Mutating a minibinder against a death domain-containing protein, round by round

Our target is a death domain-containing protein from Bacteria. Everything I say about structure or binding here is computed, and none of it has been measured.

The target, possibly one domain of the full protein: MESDGQTPPEASGTQLHDSDFLVLVTRKLGQVQRWLELSQQQFTLIELNGLDLLVQEKDTLVEGVRRLDSLIERWGQEHRRSPTQEERRVLHELQNTLDALQESENAFMQRLQTEKQQVSRELGQLQTQTRYLQPKPSRVGQLLGLRRKPTY
The starting minibinder, 93 residues: DAVERVFRRFVRFFRAQKPFFGFVFKFVLRSERERRRLARDYPGLVRLRFEAVELYKEGDIPAMIRIALRALDALDEVTERYERALRRRRRRR

The first round is a single mutation, Phe23Trp, in the binder's first helix. Phe23 sits against the target's Trp35, Leu101, Gln102 and Glu105, so it is an aromatic ring in a mixed patch, part greasy and part polar. Per the computation, Phe23Trp appears to be neutral. The new Trp23 keeps its contact with the target's Trp35 and Glu105 but no longer reaches Leu101 or Gln102. My inference is that one large aromatic simply stands in for another. The starting design remains the best design so far.

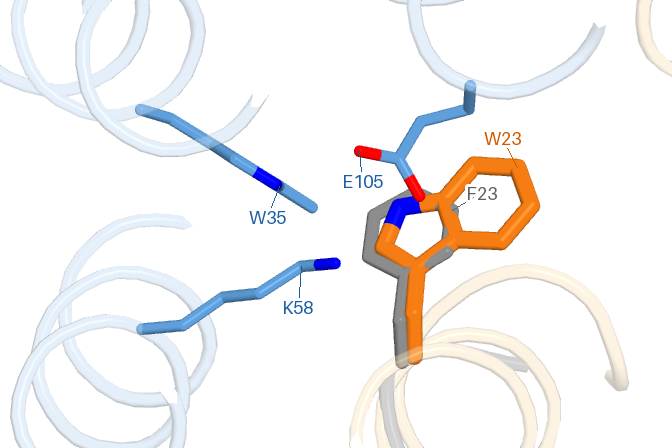
Phe23Trp in close-up, with the old binder laid onto the new pose: old side chain gray, new one orange, and the target's Trp35, Lys58 and Glu105 blue. The close-ups each come from a single predicted structure, whose polar contacts are dashed; some don't hold up in repeat predictions, and the text doesn't count them.

Next we move to the binder's third helix, with Asp76Gln. Asp76 lies against the target's Lys116 and forms a salt bridge with it, negative to positive. Asp76Gln vs. the best design so far: predicted equivalent. Gln76 still rests on Lys116, but it carries no charge, so the salt bridge is gone. The likely reading is that this ion pair adds little overall, perhaps because both partners give up water to make it. We stay with Asp76.

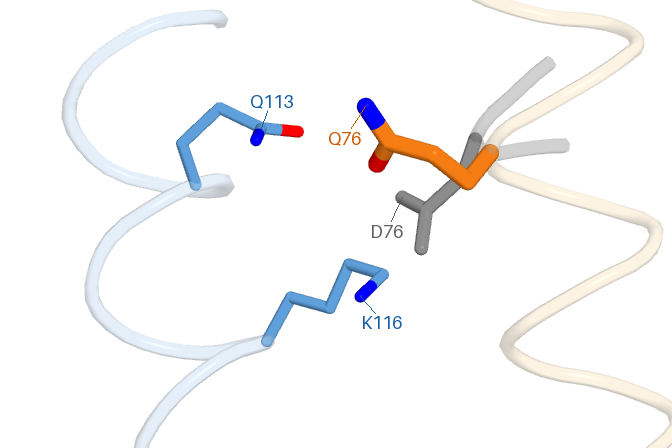
Asp76Gln in close-up, with the target's Gln113 and Lys116.

The third round has two mutations, Phe13Val and Phe20Trp, both in the first helix. Phe13 leans on the target's Leu112, Glu115 and Lys116, and Phe20 on its Glu105 and Met109. What Phe13Val/Phe20Trp does, basically, is boost predicted binding. It becomes the best design so far. Val13 keeps Glu115 and Lys116, while Trp20 keeps only Met109. Around them the binder's Ala16 now meets the target's Phe108, and Gln17 hydrogen-bonds to Lys116, though Arg9, Phe10 and Ala68 each lose a contact. One possibility is that the smaller Val13 lets its neighbors settle closer, but the two mutations came together, so we can't say which one matters.

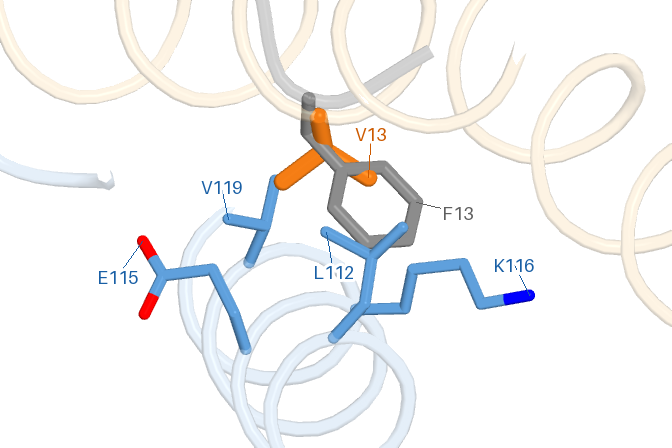
Phe13Val in close-up, with the target's Leu112, Glu115, Lys116 and Val119.

Now another pair in the first helix, Arg12Gln and Pro19Gly. Arg12 touches the target's Leu51, and Pro19 sits against its Val55 and Lys58. Variant Arg12Gln/Pro19Gly on the binder; predicted affinity increased relative to the best design so far. We carry both forward. Gln12 now hydrogen-bonds to the side chain of the target's Asn49 and to the backbone of Gly50 and Leu51. Gly19 has almost nothing to offer, with only marginal contact to Lys58 and Glu105. The whole pose also shifts, and some contacts elsewhere come and go. The natural inference is that an uncharged amide suits this polar stretch of target backbone, but with two mutations and a moved pose, that stays a suggestion.

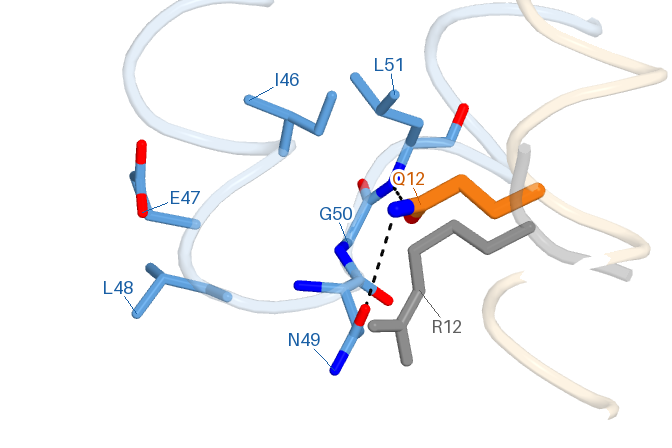
Arg12Gln in close-up, with the target's Ile46, Glu47, Leu48, Asn49, Gly50 and Leu51.

Round five takes neighbors further along the same helix, Lys26His and Phe27Leu. Lys26 lies along the target's Val65 and makes a salt bridge with Asp69. Phe27 is buried among Trp35, Val65 and Leu98, a properly greasy pocket. For binding to the target, Lys26His/Phe27Leu is predicted to be neutral. His26 gives up the salt bridge and sits against the target's Arg66 instead. Leu27 holds on to Trp35 and Leu98 but loses Val65. The pose shifts again, and two contacts elsewhere disappear. On paper this looks like a loss, and the contacts don't explain why the prediction holds level. Lys26 and Phe27 stay in the best design so far.

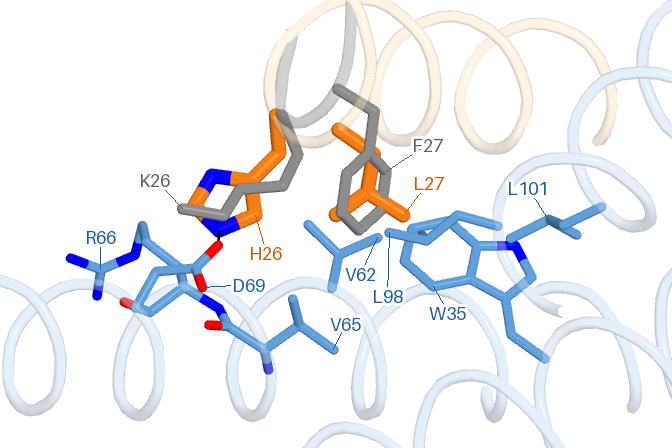
Lys26His and Phe27Leu in close-up, with the target's Trp35, Val62, Val65, Arg66, Asp69, Leu98 and Leu101.

Here is a single mutation again, Arg15Leu, in the first helix. Arg15 makes a salt bridge with the target's Asp52 and also lies against Val55. If you like guessing, this is a good one to think about: we trade a charge pair for a greasy side chain. The Arg15Leu variant shows better predicted binding, and it becomes the best design so far. Leu15 still touches Asp52, now without any charge pairing, and the contact with Val55 is gone. The contact list alone would not have told us this. A plausible reason is that an exposed salt bridge earns back little more than the water it displaces, while Leu15 has no charge to strip of water.

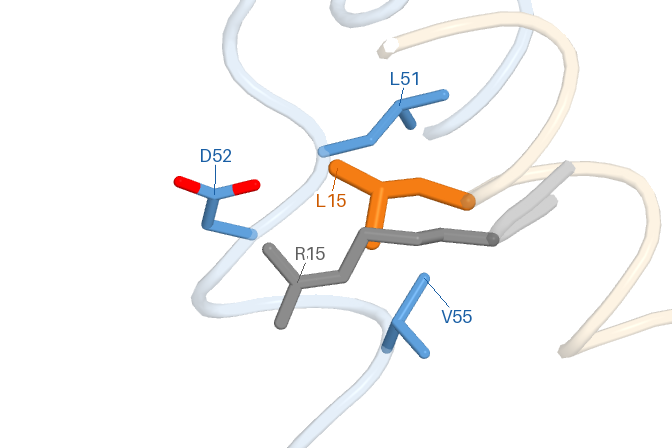
Arg15Leu in close-up, with the target's Leu51, Asp52 and Val55.

The seventh round joins two distant places on the first helix, Val3Ala and Phe27Leu. Val3 touches the target's Leu126 near one end of the interface. Phe27 is back in its pocket of Trp35, Val65 and Leu98. Per the computation, Val3Ala/Phe27Leu appears to compromise binding. Ala3 hardly reaches Leu126, and Leu27 now has only weak contact with Leu98 and Leu101. The binder's Arg35 also ends up near the target's Arg66, two positive charges close together. Both mutations shrink a nonpolar side chain, so lost greasy contact is the likely cause, but the split between them is unknown. Leu27 did no predicted harm beside His26, remember. The best design so far is unchanged.

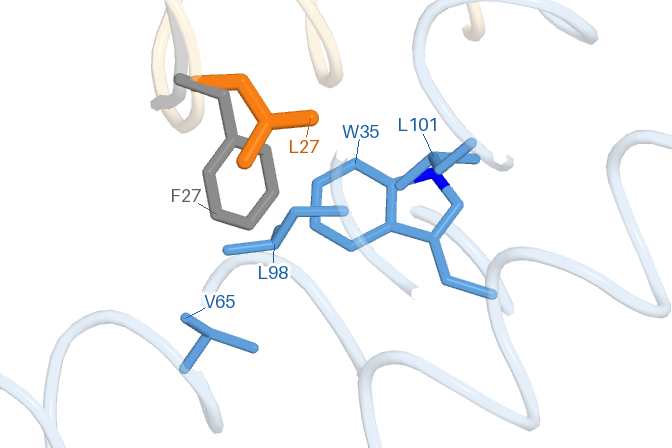
Phe27Leu in close-up, with the target's Trp35, Val65, Leu98 and Leu101.

Both aromatics of that region change in the next round, Phe23Val and Phe27His. Phe23 touches the target's Trp35, Leu101, Gln102 and Glu105, and Phe27 its Trp35, Val65 and Leu98. Phe23Val/Phe27His vs. the best design so far: predicted far weaker. Val23 keeps only Trp35 and Glu105, and His27 keeps only Leu98. So one ring is replaced by a small side chain and the other by a more polar one, in a patch that offers mostly greasy surface. That probably accounts for the drop, although we can't divide it between the two. We keep both phenylalanines.

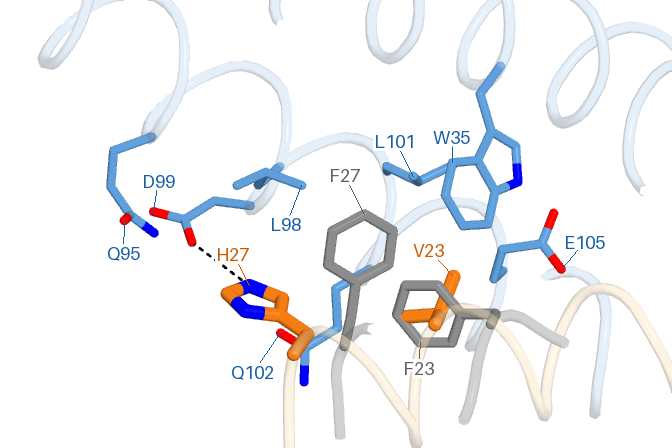
Phe23Val and Phe27His in close-up, with the target's Trp35, Gln95, Leu98, Asp99, Leu101, Gln102 and Glu105.

Next come Arg9Tyr and Phe27Met. Arg9 is a busy residue: it makes salt bridges with the target's Glu115 and Glu122, hydrogen-bonds to Gln118 and rests on Val119. Phe27 has its usual three partners. What Arg9Tyr/Phe27Met does, basically, is reduce predicted binding, and by a large margin. Tyr9 manages a hydrogen bond to Glu115 and touches Gln118, Val119 and Glu122, but it has no positive charge to set between two glutamates. Met27 keeps Trp35 and Leu98 and loses Val65. The pose moves too, and Gln12 loses its hydrogen bonds to the target's backbone. Losing the charge at position 9 is a reasonable suspect, not a proven one. Arg9 and Phe27 stay.

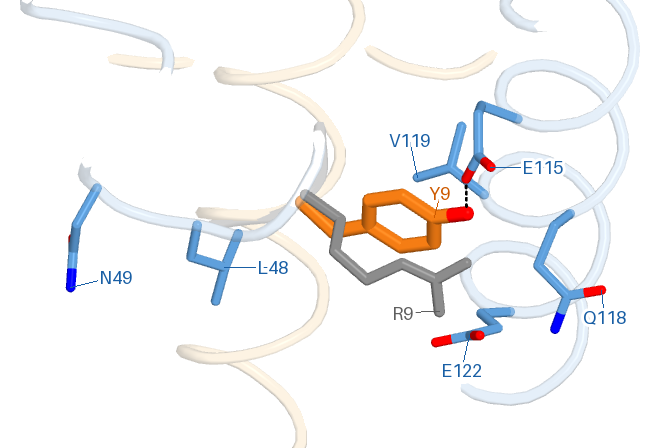
Arg9Tyr in close-up, with the target's Leu48, Asn49, Glu115, Gln118, Val119 and Glu122.

Round ten is one mutation, Val6Tyr, in the first helix. Val6 nestles against the target's Glu122, Leu123 and Leu126. Variant Val6Tyr on the binder; predicted affinity decreased relative to the best design so far. Tyr6 still meets Glu122 and Leu126 but loses Leu123. Gln17 picks up a hydrogen bond to Lys116, while Gln12 drops one to the backbone of Gly50. Since this mutation stands alone, the loss belongs to it, and the likely reason is that a bulky, partly polar ring fits less well where a small greasy side chain sat. Val6 stays.

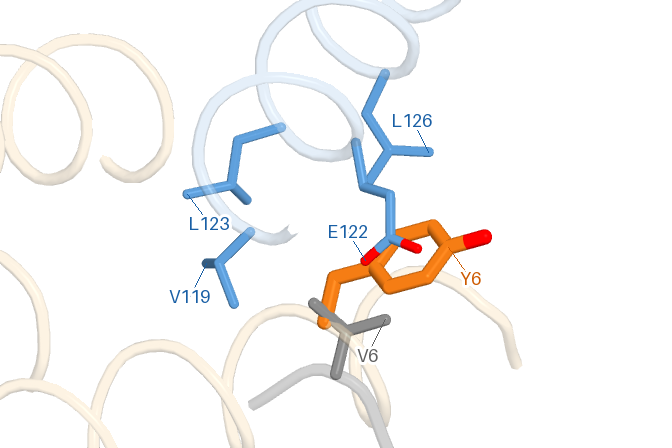
Val6Tyr in close-up, with the target's Val119, Glu122, Leu123 and Leu126.

Now one mutation in each of two helices, Leu15Asn in the first and Asp76Met in the third. Leu15 rests on the target's Asp52, and Asp76 has its contact and salt bridge with Lys116. For binding to the target, Leu15Asn/Asp76Met is predicted to be detrimental. Asn15 hydrogen-bonds to Asp52, and Met76 touches Lys116 without the salt bridge. Gln12 and Gln17 even gain contacts, so counting interactions would mislead us here. The result fits the idea that polar pairing with Asp52 pays poorly, but Met76 may share the blame. The best design so far keeps Leu15 and Asp76.

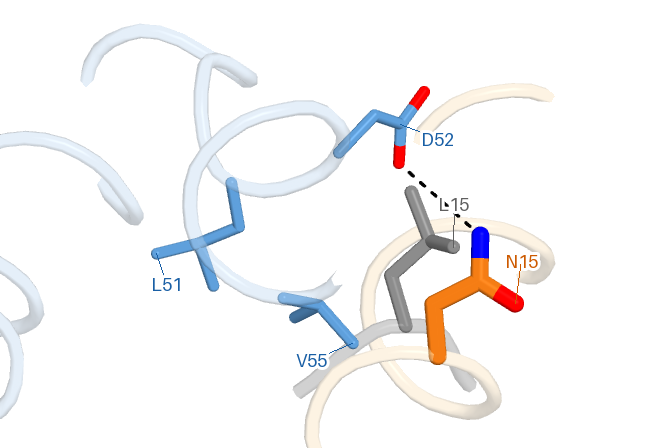
Leu15Asn in close-up, with the target's Leu51, Asp52 and Val55.

Staying in the third helix, we try Arg66Ala. Arg66 is at the edge of things, with only a glancing contact to the target's Gln127. The Arg66Ala variant shows unchanged predicted binding. Ala66 is just as marginal against Gln127, and Gln17 gains its hydrogen bond to Lys116. The likely reason is that the side chain was doing little here to begin with. Arg66 remains.

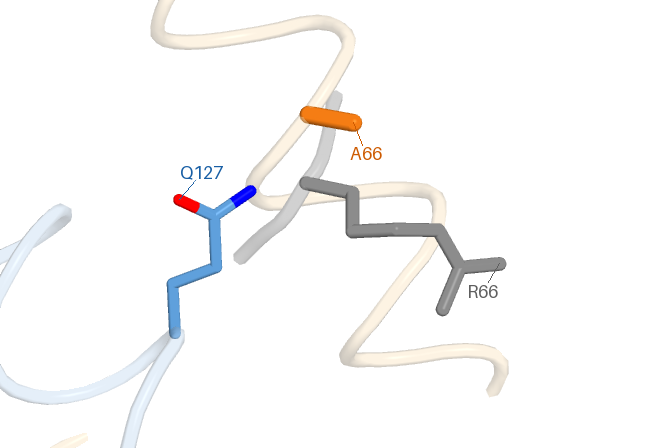
Arg66Ala in close-up, with the target's Gln127.

The next round puts the starting residue back at position 20 and trims the third helix: Trp20Phe and Leu69Ala. Trp20 sits on the target's Met109, and Leu69 on its Ser120 and Leu123. Per the computation, Trp20Phe/Leu69Ala appears to be neutral. Phe20 meets both Glu105 and Met109, while Ala69 has only a faint contact with Leu123. Nearby, the binder's Ala68 regains Leu123, and Leu72 reaches Val119. Those neighbors may make up for the smaller Ala69, and either aromatic seems to serve at position 20. Trp20 and Leu69 are retained.

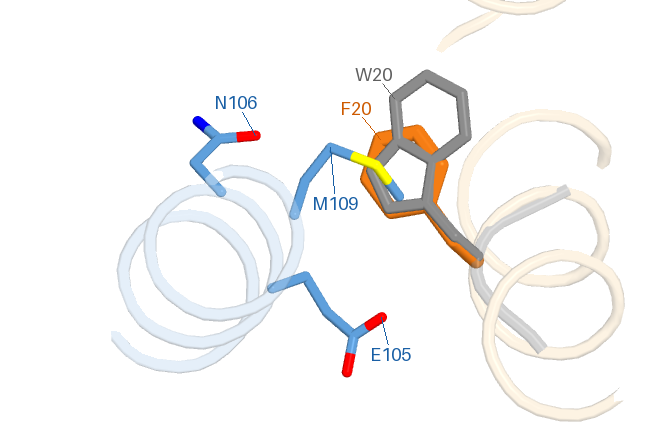
Trp20Phe in close-up, with the target's Glu105, Asn106 and Met109.

Two more in the first helix, Val13Arg and Gln17Met. Val13 lies against the target's Leu112, Glu115 and Lys116, and Gln17 against Leu112. Val13Arg/Gln17Met vs. the best design so far: predicted far weaker. Arg13 hydrogen-bonds to the backbone of Leu112 and Glu115, and Met17 touches Met109 as well as Leu112. Yet Arg9 loses its hydrogen bond to Gln118. A likely problem is that Arg13 brings a positive charge up against the target's Lys116, though Gln17Met is not cleared. Val13 and Gln17 stay.

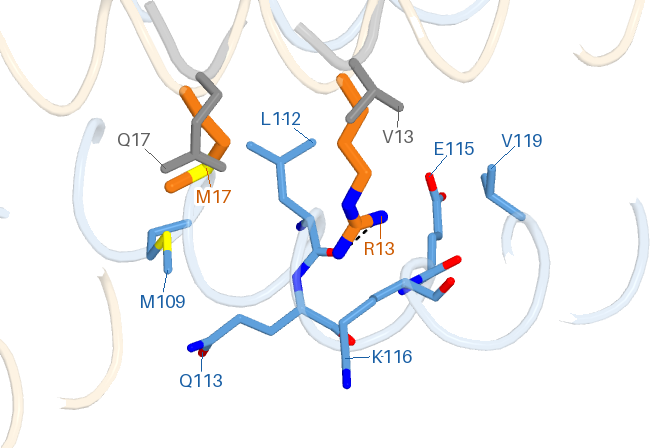
Val13Arg and Gln17Met in close-up, with the target's Met109, Leu112, Gln113, Glu115, Lys116 and Val119.

This round fills a gap in the first helix, with Gly22Leu. Gly22 has no side chain and only brushes the target's Val62. What Gly22Leu does, basically, is boost predicted binding. Leu22 now lies against Lys58, Asp59 and Val62. Phe27 also gains the target's Val32 and Leu101, although Phe23 lets go of Trp35. The inference is simple: a greasy side chain covers surface that glycine left open. It is carried forward.

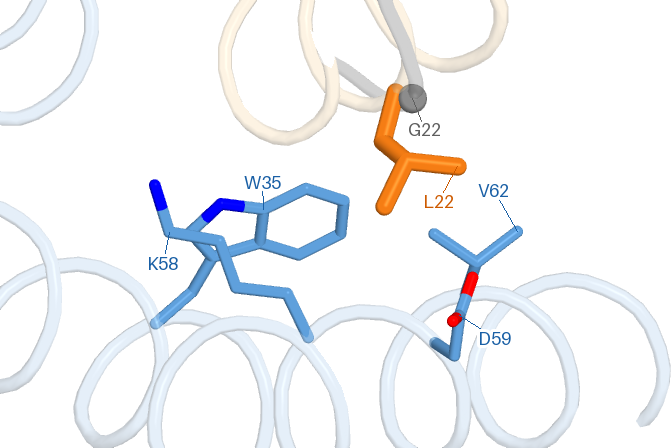
Gly22Leu in close-up, with the target's Trp35, Lys58, Asp59 and Val62.

That was the last round, so the overall best is the design with Arg12Gln, Phe13Val, Arg15Leu, Pro19Gly, Phe20Trp and Gly22Leu. It is predicted to bind far better than the starting design.

The final design: DAVERVFRRFVQVFLAQKGWFLFVFKFVLRSERERRRLARDYPGLVRLRFEAVELYKEGDIPAMIRIALRALDALDEVTERYERALRRRRRRR

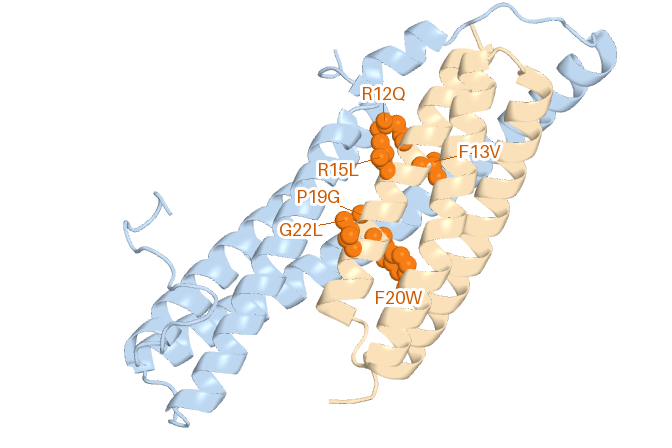
The whole final complex, target pale blue and binder pale orange, with the side chains that differ from the starting design as orange spheres.

So what does this target want from a binder? The predictions favor a first helix that carries most of the interface. At position 6 they favor a compact greasy residue, Val over Tyr. At 15 they favor Leu over Arg, and at 22 Leu over glycine; those three comparisons are clean. Position 27 looks best as Phe, in its pocket of Trp35, Val65 and Leu98, though Leu passed in one pairing, and every test there came with a partner. Position 23 accepts Phe or Trp, and position 20 probably does too. Position 13 seems to suit Val, and position 9 a positive charge facing Glu115 and Glu122. Gln at 12 looks useful for reaching the target's backbone around Gly50 and Leu51. The third helix is more forgiving: Arg66 can go, and so can the charge on Asp76. What the predictions advise against is shrinking several greasy contacts at once, placing a positive charge near Lys116, and assuming that one more salt bridge or hydrogen bond, especially to Asp52, must help.